# A nanobody against a HAD family hydrolase from Bacillales: mutations across the interface

The target is a HAD family hydrolase from Bacillales: MRGLKRYNDSNYIFFDNTKKTIQGLKEKYKIGVISDTDPSIKRVLKNAGIYDYFDTMTLSFELGESKPSLGMFRHALEAMNLPAIETVFIDDYEKNLDSASTLGMQSILILSRPNSDETTKHLNIKKFSDLLLYL

The binder is a nanobody, and this is the starting design: QVQLVESGGGLVQAGGSLRLSCAASRSISIYYIMGWYRQAPGKQRELVADITRSGSAYYADSVKGRFTIARDNAKNTAYLQMNSLKPEDTAVYYCNAIVGPKDVSRLWGQGTQVTVSS

Predicted starting complex, target first:
């Protein structure tokens, strides 16, 4: 069983096909959220109709720490009940990916903003829906 | 409803040992991470050690090699073995637990005093 972690979303903007992509990934994966956020994230996800697709949520306001702190990723891994090598962490900030990688998680950099810098250190994707091609 | 109760604190001379216990009122299988924080007078609360449900342990640099954390799910208890104690280890020690994979709560015990005399 493989786990999939959604990237930090400090702005609650949902791209086209986000729900469809999550639905497709759920057929094969556990899906979790790892986010530096406030309590409104849960209301936003419920209103968007996607809250129930997430198996886990590791949220900074509940844990009392934030990415790239290892505590966020250690909780996420424990909540998933999976070995780190069987998980993929997707985020738009390279330092968060670097931190997760120290625990053995696989990583994907999403270039979701204009002017996002590409890297050779992690697999890069431009759209959230690209996960359906690679996973 | 859910309570964490620390015990095992006290006065000890430098170089001595103490074993702290944290008893949970419910099965600790729901506690994804259990650990110990400490707070000395005038200082911020700091993480000392924690251990995940799967057994992965973390230690602050100041206690590595001297402190050992363990959890006993059958007894619903986490333990902190503190060896080679130093006066700078003097603090109130708080048990802490993180509950839930999705609606997460952080729970705190009442604290137990550890005093290390020189």
């Amino acid at each position: 069983m493989r786990g999939l972690k959604r990237y930090n979303d400090s702005n609650y903007i949902f791209f086209d096909n986000t729900k469809k992509t999550i639905q497709g990934l759920k057929e094969k994966y556990k899906i979790g959220v790892i986010s530096d956020t406030d309590p409104s994230i849960k209301r936003v996800l419920k209103n968007a109709g996607i809250y129930d697709y997430f198996d886990t949520m590791t949220l900074s306001f509940e844990l009392g720490e934030s990415k790239p702190s290892l505590g966020m990723f250690r909780h996420a891994l424990e909540a998933m009940n999976l070995p780190a090598i069987e998980t993929v962490f997707i985020d738009d900030y390279e330092k968060n990916l670097d931190s997760a990688s120290t625990l053995g998680m696989q990583s994907i950099l999403i270039l979701s903003r204009p002017n996002s810098d590409e890297t050779t250190k992690h697999l890069n994707i431009k759209k959230f829906s690209d996960l359906l091609l690679y996973l | 409803q859910v309570q964490l109760v620390e015990s095992g604190g006290g006065l000890v001379q430098a170089g001595g040992s103490l074993r702290l216990s944290c008893a949970a009122s419910r099965s600790i299988s729901i506690y994804y991470i259990m650990g110990w924080y400490r707070q000395a007078p005038g200082k911020q609360r700091e993480l000392v050690a924690d251990i995940t449900r799967s057994g992965s342990a973390y230690y602050a640099d100041s206690v590595k090699g001297r402190f050992t954390i363990a959890r006993d799910n059958a007894k619903n208890t986490a333990y902190l073995q503190m060896n080679s104690l130093k006066p700078e280890d003097t603090a109130v020690y708080y048990c802490n637990a993180i509950v839930g994979p999705k609606d997460v709560s952080r729970l705190w015990g009442q604290g137990t005093q550890v005093t290390v005399s020189s």

All structures and effects below are computed, the effects from interface scores, and no experiment has tested any of them; numbering runs sequentially along each chain.

## CDR1, facing the helix at Glu78 and Ala79

Round 1 is tyrosine 32 to tryptophan. In the starting design, the binder's Tyr32 lies against Glu78 and Ala79 on a target helix. The mutant is inferior by the score, and by a wide margin, so the starting design stays the incumbent. The model finds no reliable placement for Trp32, so its contacts can't be read. The larger ring system may simply be too bulky here.

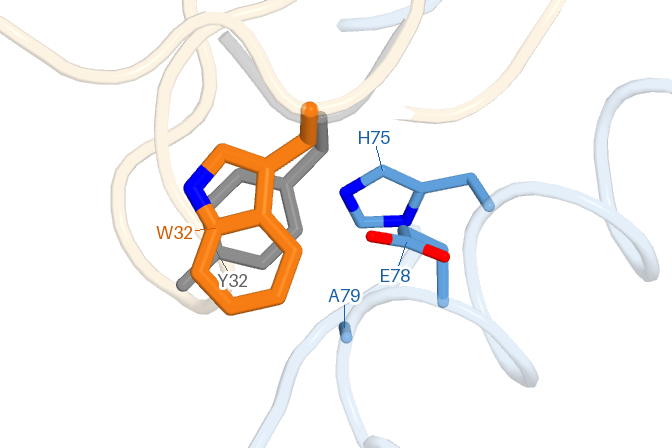
Tyrosine 32 to tryptophan, with the old side chain in gray, the new one in orange and the target's His75, Glu78 and Ala79 in blue. Only one of the repeated predictions is pictured each time, with dashes for its possible hydrogen bonds; some don't hold up in repeat predictions, and the text doesn't count them.

Round 2 takes the same residue the other way, tyrosine 32 to alanine, giving up a side chain that covers Glu78 and Ala79. It is predicted to bind worse, and the incumbent is unchanged. Ala32 isn't placed with confidence either. A lone methyl group probably offers too little surface to cover that patch of helix.

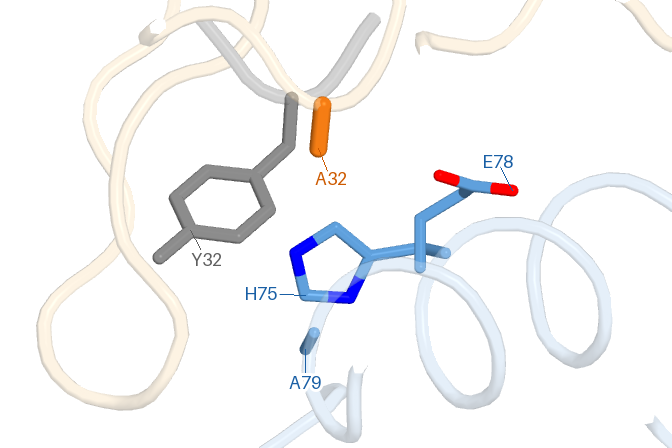
Tyrosine 32 to alanine, near the target's His75, Glu78 and Ala79.

## CDR3, at Met57 and the Glu62–Leu63 helix

Round 3 is proline 101 to tyrosine. Pro101 pairs backbone to backbone with the target's Met57 and rests on Ala79. The mutant is superior by the score and becomes the incumbent. Tyr101 keeps both contacts. Elsewhere, Ile33 now also packs against Arg74, and Lys102 gains a backbone hydrogen bond to the target's Lys42. In exchange, Arg53 loses its salt bridge with Glu78, Lys102 its packing on Thr56, and Asp103 its hydrogen bond to Tyr51. That mixed tally doesn't explain the gain; relief from proline's rigid ring is one possibility.

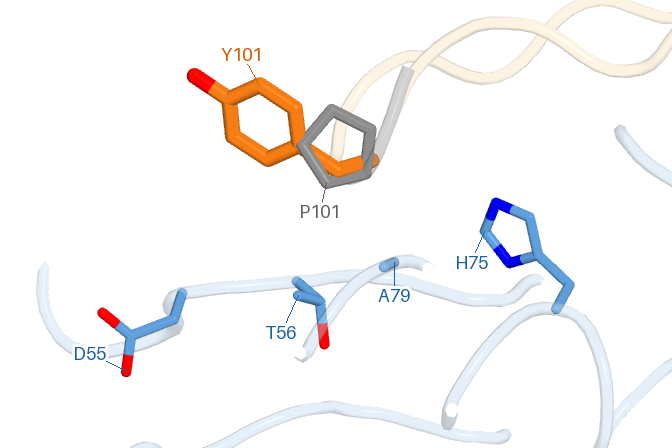
Proline 101 to tyrosine, with the target's Asp55, Thr56, His75 and Ala79.

Round 4 is valine 104 to histidine. Val104 makes a backbone hydrogen bond to Glu62 and packs against Glu62, Leu63 and His75. The mutation is expected to hurt badly, so the tyrosine 101 design remains the incumbent. No trustworthy position emerges for His104. A likely factor is that histidine is more polar than valine, and so less at home beside Leu63.

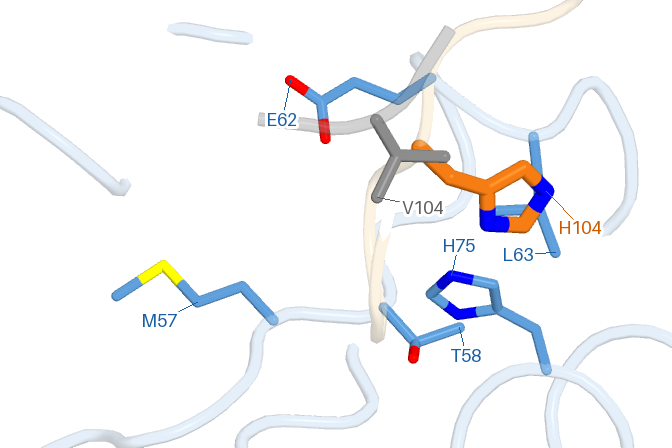
Valine 104 to histidine, laid onto the earlier design's pose, with the target's Met57, Thr58, Glu62, Leu63 and His75.

## The rim: positions 31, 58 and 101

Round 5 is tyrosine 31 to phenylalanine, in CDR1. Tyr31 has no lasting contact with the target. The mutation is expected to help, and the design carrying it becomes the incumbent. Phe31 doesn't touch the target steadily either, so the contacts leave this improvement unexplained.

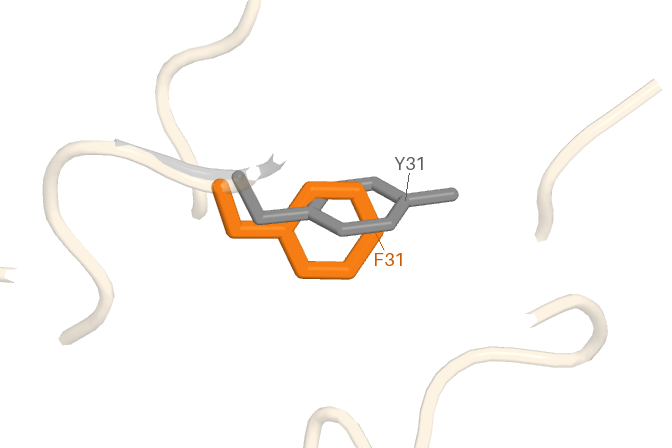
Tyrosine 31 to phenylalanine, where no target residue is close enough to be drawn.

Round 6 is tyrosine 58 to arginine, in CDR2. Tyr58 only grazes the target's Arg74. By the score the two designs are level, and the incumbent stays. Arg58 forms a salt bridge with Glu65 but also sits near Arg74, which carries the same charge; the binder's Asp50 likewise ends up near Glu65. The new attraction and the new repulsions may roughly cancel.

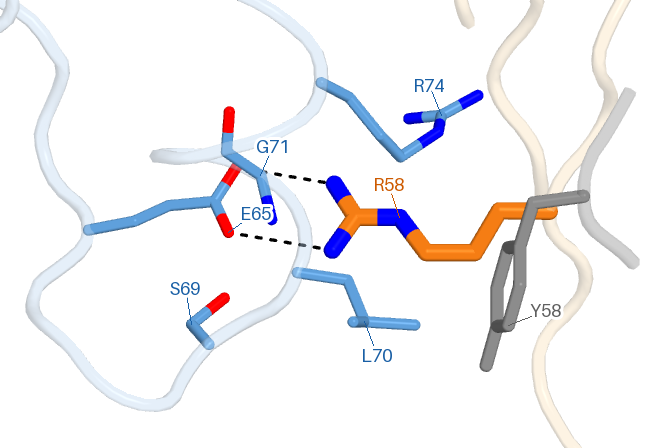
Tyrosine 58 to arginine, with the target's Glu65, Ser69, Leu70, Gly71 and Arg74.

Round 7 is tyrosine 101 to threonine. In the incumbent, Tyr101 holds the backbone pairing with Met57. The modelled interaction gets neither stronger nor weaker, and the incumbent keeps its tyrosine. Thr101 preserves the pairing and rests on Ala79, while Lys102 picks up packing on Asp55 and Thr56. Since the pairing runs through the backbone, the side chain may matter less here.

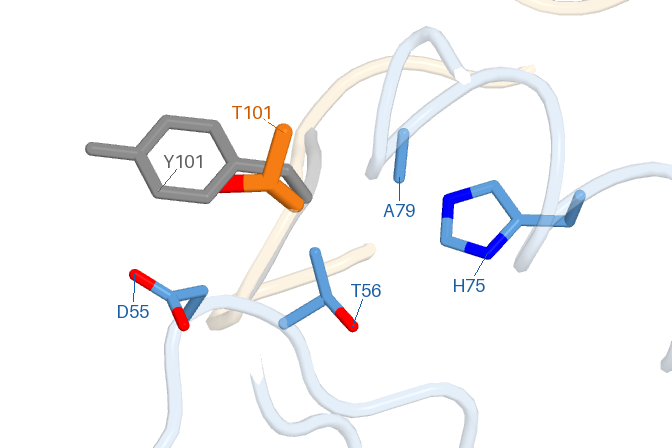
Tyrosine 101 to threonine, with the target's Asp55, Thr56, His75 and Ala79.

## CDR2, around Glu78 and Arg74

Round 8 combines isoleucine 51 to asparagine, arginine 53 to leucine and serine 105 to glycine. Ile51 lightly meets Arg74, Arg53 lightly meets Glu78 and Asn81, and Ser105, in CDR3, has no steady contact. The triple mutant is predicted to bind far worse and is dropped. Leu53 gains a backbone hydrogen bond to Glu78, but Asn51 and Gly105 touch nothing steadily. Ser56 loses its backbone hydrogen bond to Arg74, and Ile98 its packing on Leu63. Those losses fit the decline, though the three mutations can't be told apart.

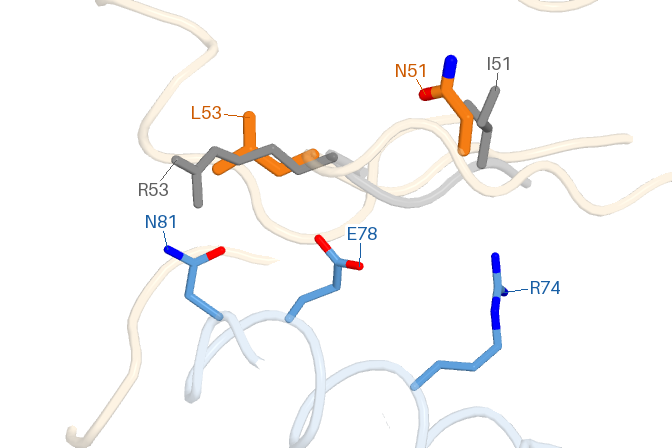
Arginine 53 to leucine and isoleucine 51 to asparagine, with the target's Arg74, Glu78 and Asn81.

Round 9 is serine 54 to alanine. Ser54 hydrogen-bonds to Glu78 twice over, through its backbone and through its side chain. The modelled interaction gets much weaker, and the incumbent stands. Ala54 is left with only slight contact with Glu78, although Val104 gains packing on Leu63. Alanine has no hydroxyl to offer Glu78, which probably accounts for part of the loss.

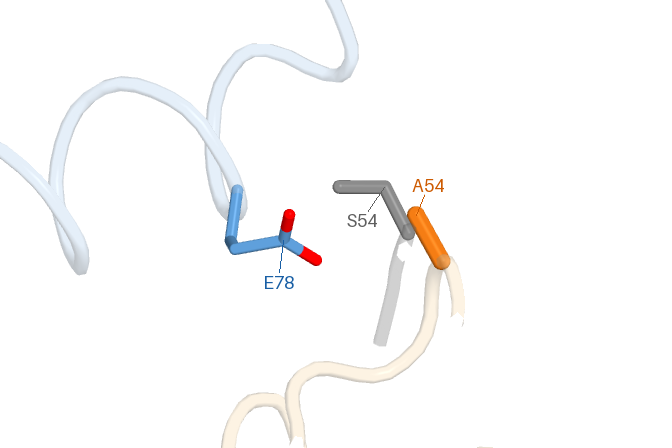
Serine 54 to alanine, beside the target's Glu78.

## Across CDR2 and CDR3

Round 10 joins isoleucine 51 to valine, glycine 100 to alanine and tyrosine 101 to phenylalanine. Ile51 grazes Arg74, Gly100 makes a backbone hydrogen bond to His75, and Tyr101 pairs with Met57. The combination is far inferior by the score, leaving the incumbent in place. None of the three new residues is positioned dependably, so there are no contacts to compare, and the blame can't be divided.

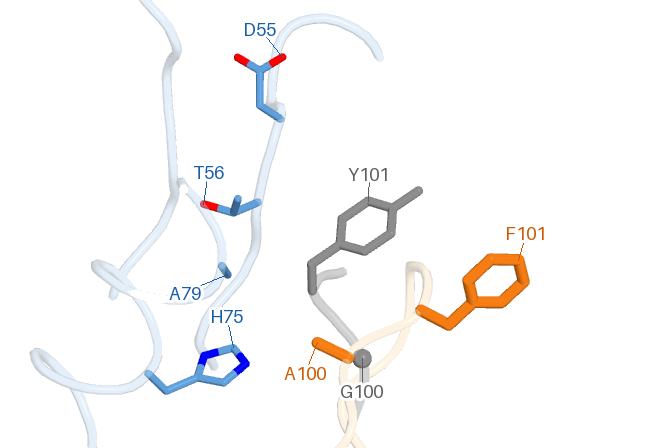
Tyrosine 101 to phenylalanine and glycine 100 to alanine, laid onto the earlier design's pose, with the target's Asp55, Thr56, His75 and Ala79.

Round 11 is aspartate 50 to glycine, in CDR2. Asp50 forms a salt bridge with the target's Arg74. Its removal is expected to hurt, and the incumbent holds. Gly50 makes no steady contact, and Ser56 loses its backbone hydrogen bond to Arg74; Tyr58 packing on Arg74 doesn't make up for this. The likely reason is that glycine has no charge to set against the arginine.

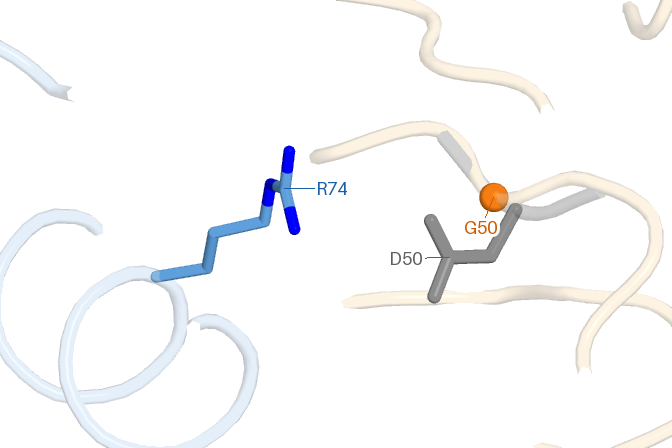
Aspartate 50 to glycine, beside the target's Arg74.

## All three loops together

Round 12 brings tyrosine 32 to leucine, serine 56 to asparagine and valine 104 to threonine. Tyr32 covers Glu78 and Ala79, Ser56 makes a backbone hydrogen bond to Arg74, and Val104 makes one to Glu62 while packing on Glu62 and His75. The set is predicted to bind worse and isn't carried forward. Yet all those contacts survive, and Thr104 adds packing on Leu63 and a hydrogen bond to His75. Away from the mutations, Ile33 loses its packing on His75 and Ile98 its packing on Leu63, which may contribute.

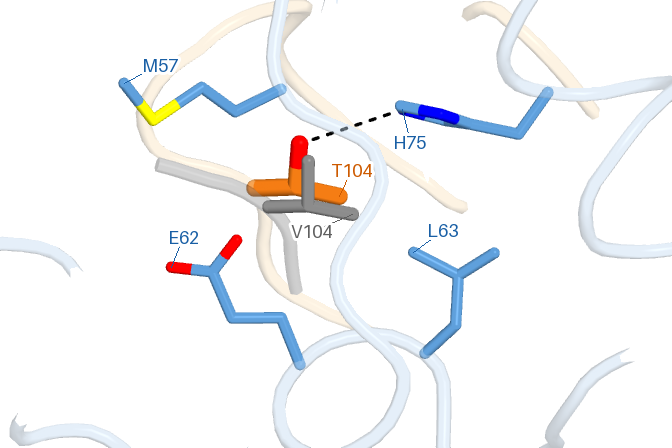
Valine 104 to threonine, with the target's Met57, Glu62, Leu63 and His75.

Round 13 groups tyrosine 32 to leucine, tyrosine 58 to arginine and tyrosine 101 to threonine. As before, Tyr32 covers Glu78 and Ala79, Tyr58 grazes Arg74, and Tyr101 pairs with Met57. This triple mutant is superior by the score and becomes the incumbent. Leu32 keeps its predecessor's contacts. Arg58 forms a salt bridge with Glu65 and packs on Arg74 despite the like charge, and Thr101 keeps the pairing and rests on Ala79. Val104 gains packing on Leu63 but loses its backbone hydrogen bond to Glu62; Ile33 no longer packs on Arg74, nor Ile98 on Leu63. The salt bridge may help in this setting, but arginine 58 and threonine 101 each made no difference alone, and leucine 32 has not been tried by itself.

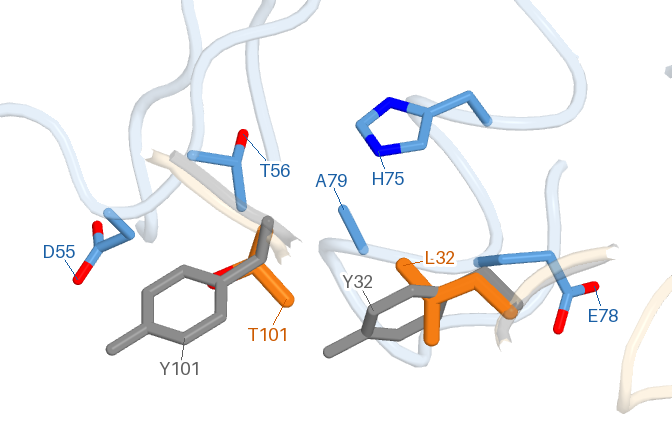
Tyrosine 101 to threonine and tyrosine 32 to leucine, with the target's Asp55, Thr56, His75, Glu78 and Ala79.

## CDR2 again: positions 51 to 56

Round 14 is serine 56 to asparagine. Ser56 makes a backbone hydrogen bond to Arg74. The score hardly separates the two designs, and the incumbent stays. Asn56 keeps that bond and adds one from its side chain to Arg74. The extra bond apparently brings little net benefit.

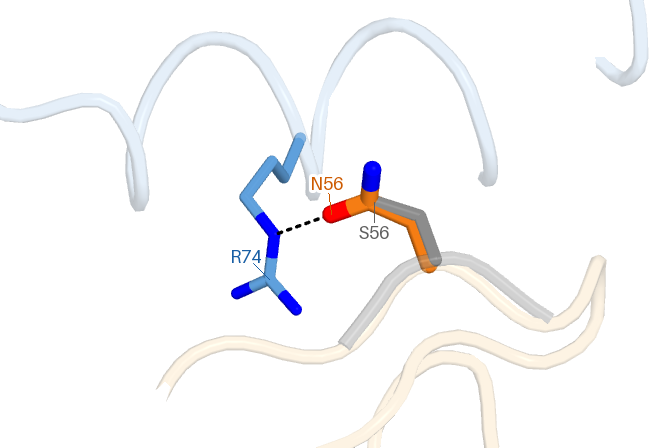
Serine 56 to asparagine, beside the target's Arg74.

Round 15 unites isoleucine 51 to methionine, threonine 52 to serine and arginine 53 to tyrosine. Ile51 grazes Arg74; Thr52 packs on Arg74 and Glu78 and hydrogen-bonds to Glu78; the side chain of Arg53 hydrogen-bonds to the backbone of Glu78. The modelled interaction gets weaker, so the incumbent is kept. Met51 changes little, Ser52 keeps its hydrogen bond but not its packing on Arg74, and Tyr53 only skims Glu78. Ile33 also loses its packing on His75, while Arg106 gains packing on Glu62 and Leu63. Serine lacks threonine's methyl group, which fits the lost packing, but the three effects can't be separated.

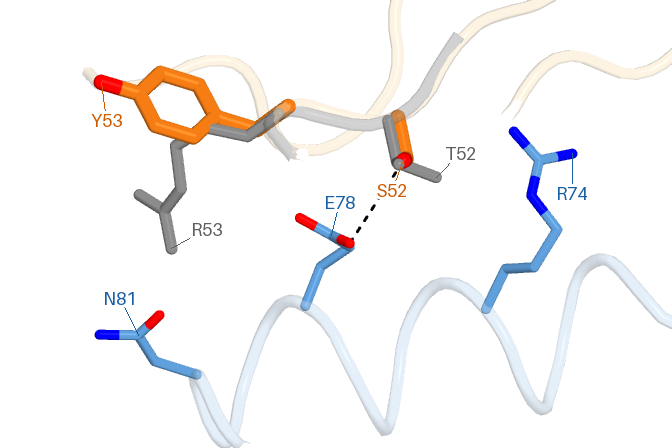
Threonine 52 to serine and arginine 53 to tyrosine, with the target's Arg74, Glu78 and Asn81.

## The core of CDR1 and CDR3

Round 16 pairs isoleucine 33 to serine with threonine 101 to glutamate and aspartate 103 to leucine. Ile33 packs on His75, Thr101 pairs with Met57 and rests on Ala79, and Asp103 forms a salt bridge with the target's Lys42 while sitting near the like-charged Glu62. The result is predicted to bind far worse, and the incumbent survives. The new residues have no dependable placement. Leucine cannot replace the charge that meets Lys42, a plausible contributor among the three.

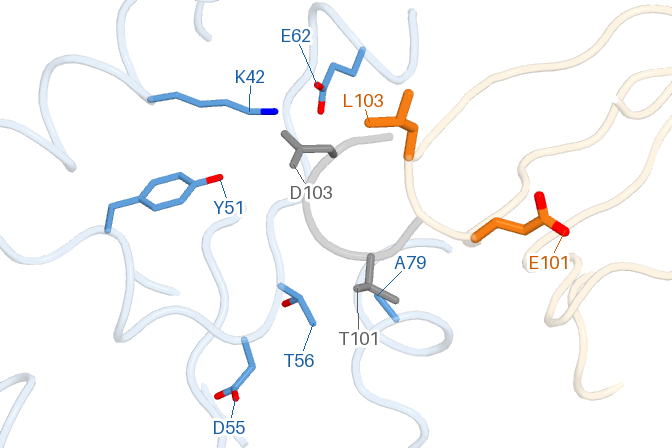
Aspartate 103 to leucine and threonine 101 to glutamate, laid onto the earlier design's pose, with the target's Lys42, Tyr51, Asp55, Thr56, Glu62 and Ala79.

Round 17 is glycine 100 to alanine on its own. Gly100 makes a backbone hydrogen bond to His75. The mutation is expected to hurt severely, and the incumbent is retained. Ala100 can't be located with confidence. Even one added methyl group may be more than this spot accommodates.

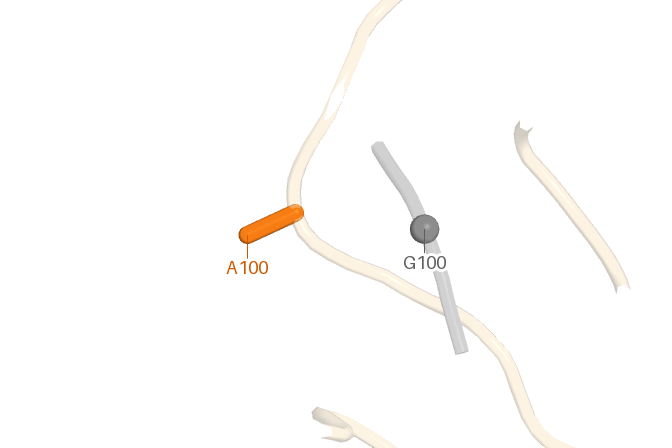
Glycine 100 to alanine, where no target residue is close enough to be drawn.

The overall best is therefore the design from round 13, predicted to bind far better than the starting one. It carries phenylalanine 31, leucine 32, arginine 58 and threonine 101: QVQLVESGGGLVQAGGSLRLSCAASRSISIFLIMGWYRQAPGKQRELVADITRSGSARYADSVKGRFTIARDNAKNTAYLQMNSLKPEDTAVYYCNAIVGTKDVSRLWGQGTQVTVSS

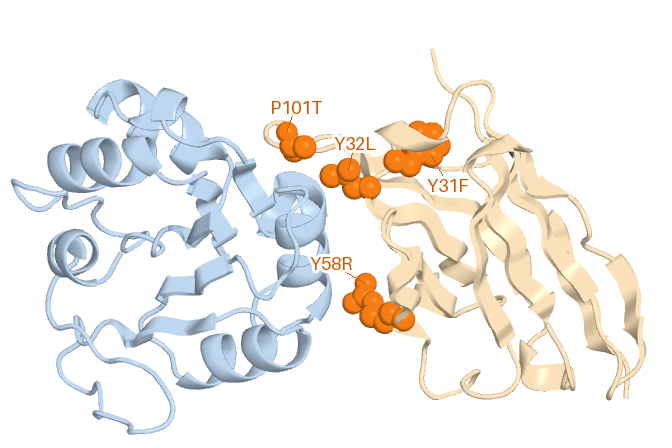
The whole final complex, with the target in pale blue, the binder in pale orange and the side chains that differ from the start as orange spheres.

## What this target wants from a binder

The predictions favor a binder that meets the charges on the target's helices with suitable partners. Keep Asp50 for Arg74 and Ser54 for Glu78; each proved costly to replace on its own. Asp103 opposite Lys42 looks worth keeping too, though it was only changed in company. Arginine at 58 can reach Glu65, but is neutral alone and favorable only as part of a group.

At position 32, the predictions favor a mid-sized side chain over Ala79: tyrosine and leucine both make the contact, while tryptophan and alanine fare worse. At 104, valine is the safest choice; histidine is strongly disfavored, and threonine appeared only in a losing combination. Glycine at 100 should be left alone. Position 101 is more tolerant: tyrosine improves on proline, and threonine matches tyrosine, with the backbone pairing to Met57 kept throughout. Serine and asparagine are equivalent at 56, and phenylalanine is favored at 31 for reasons the contacts don't show.

Be wary of disturbing Ile51, Thr52 and Arg53 together, or Ile33 along with its CDR3 neighbors. Those groups scored worse, but which member is responsible remains open.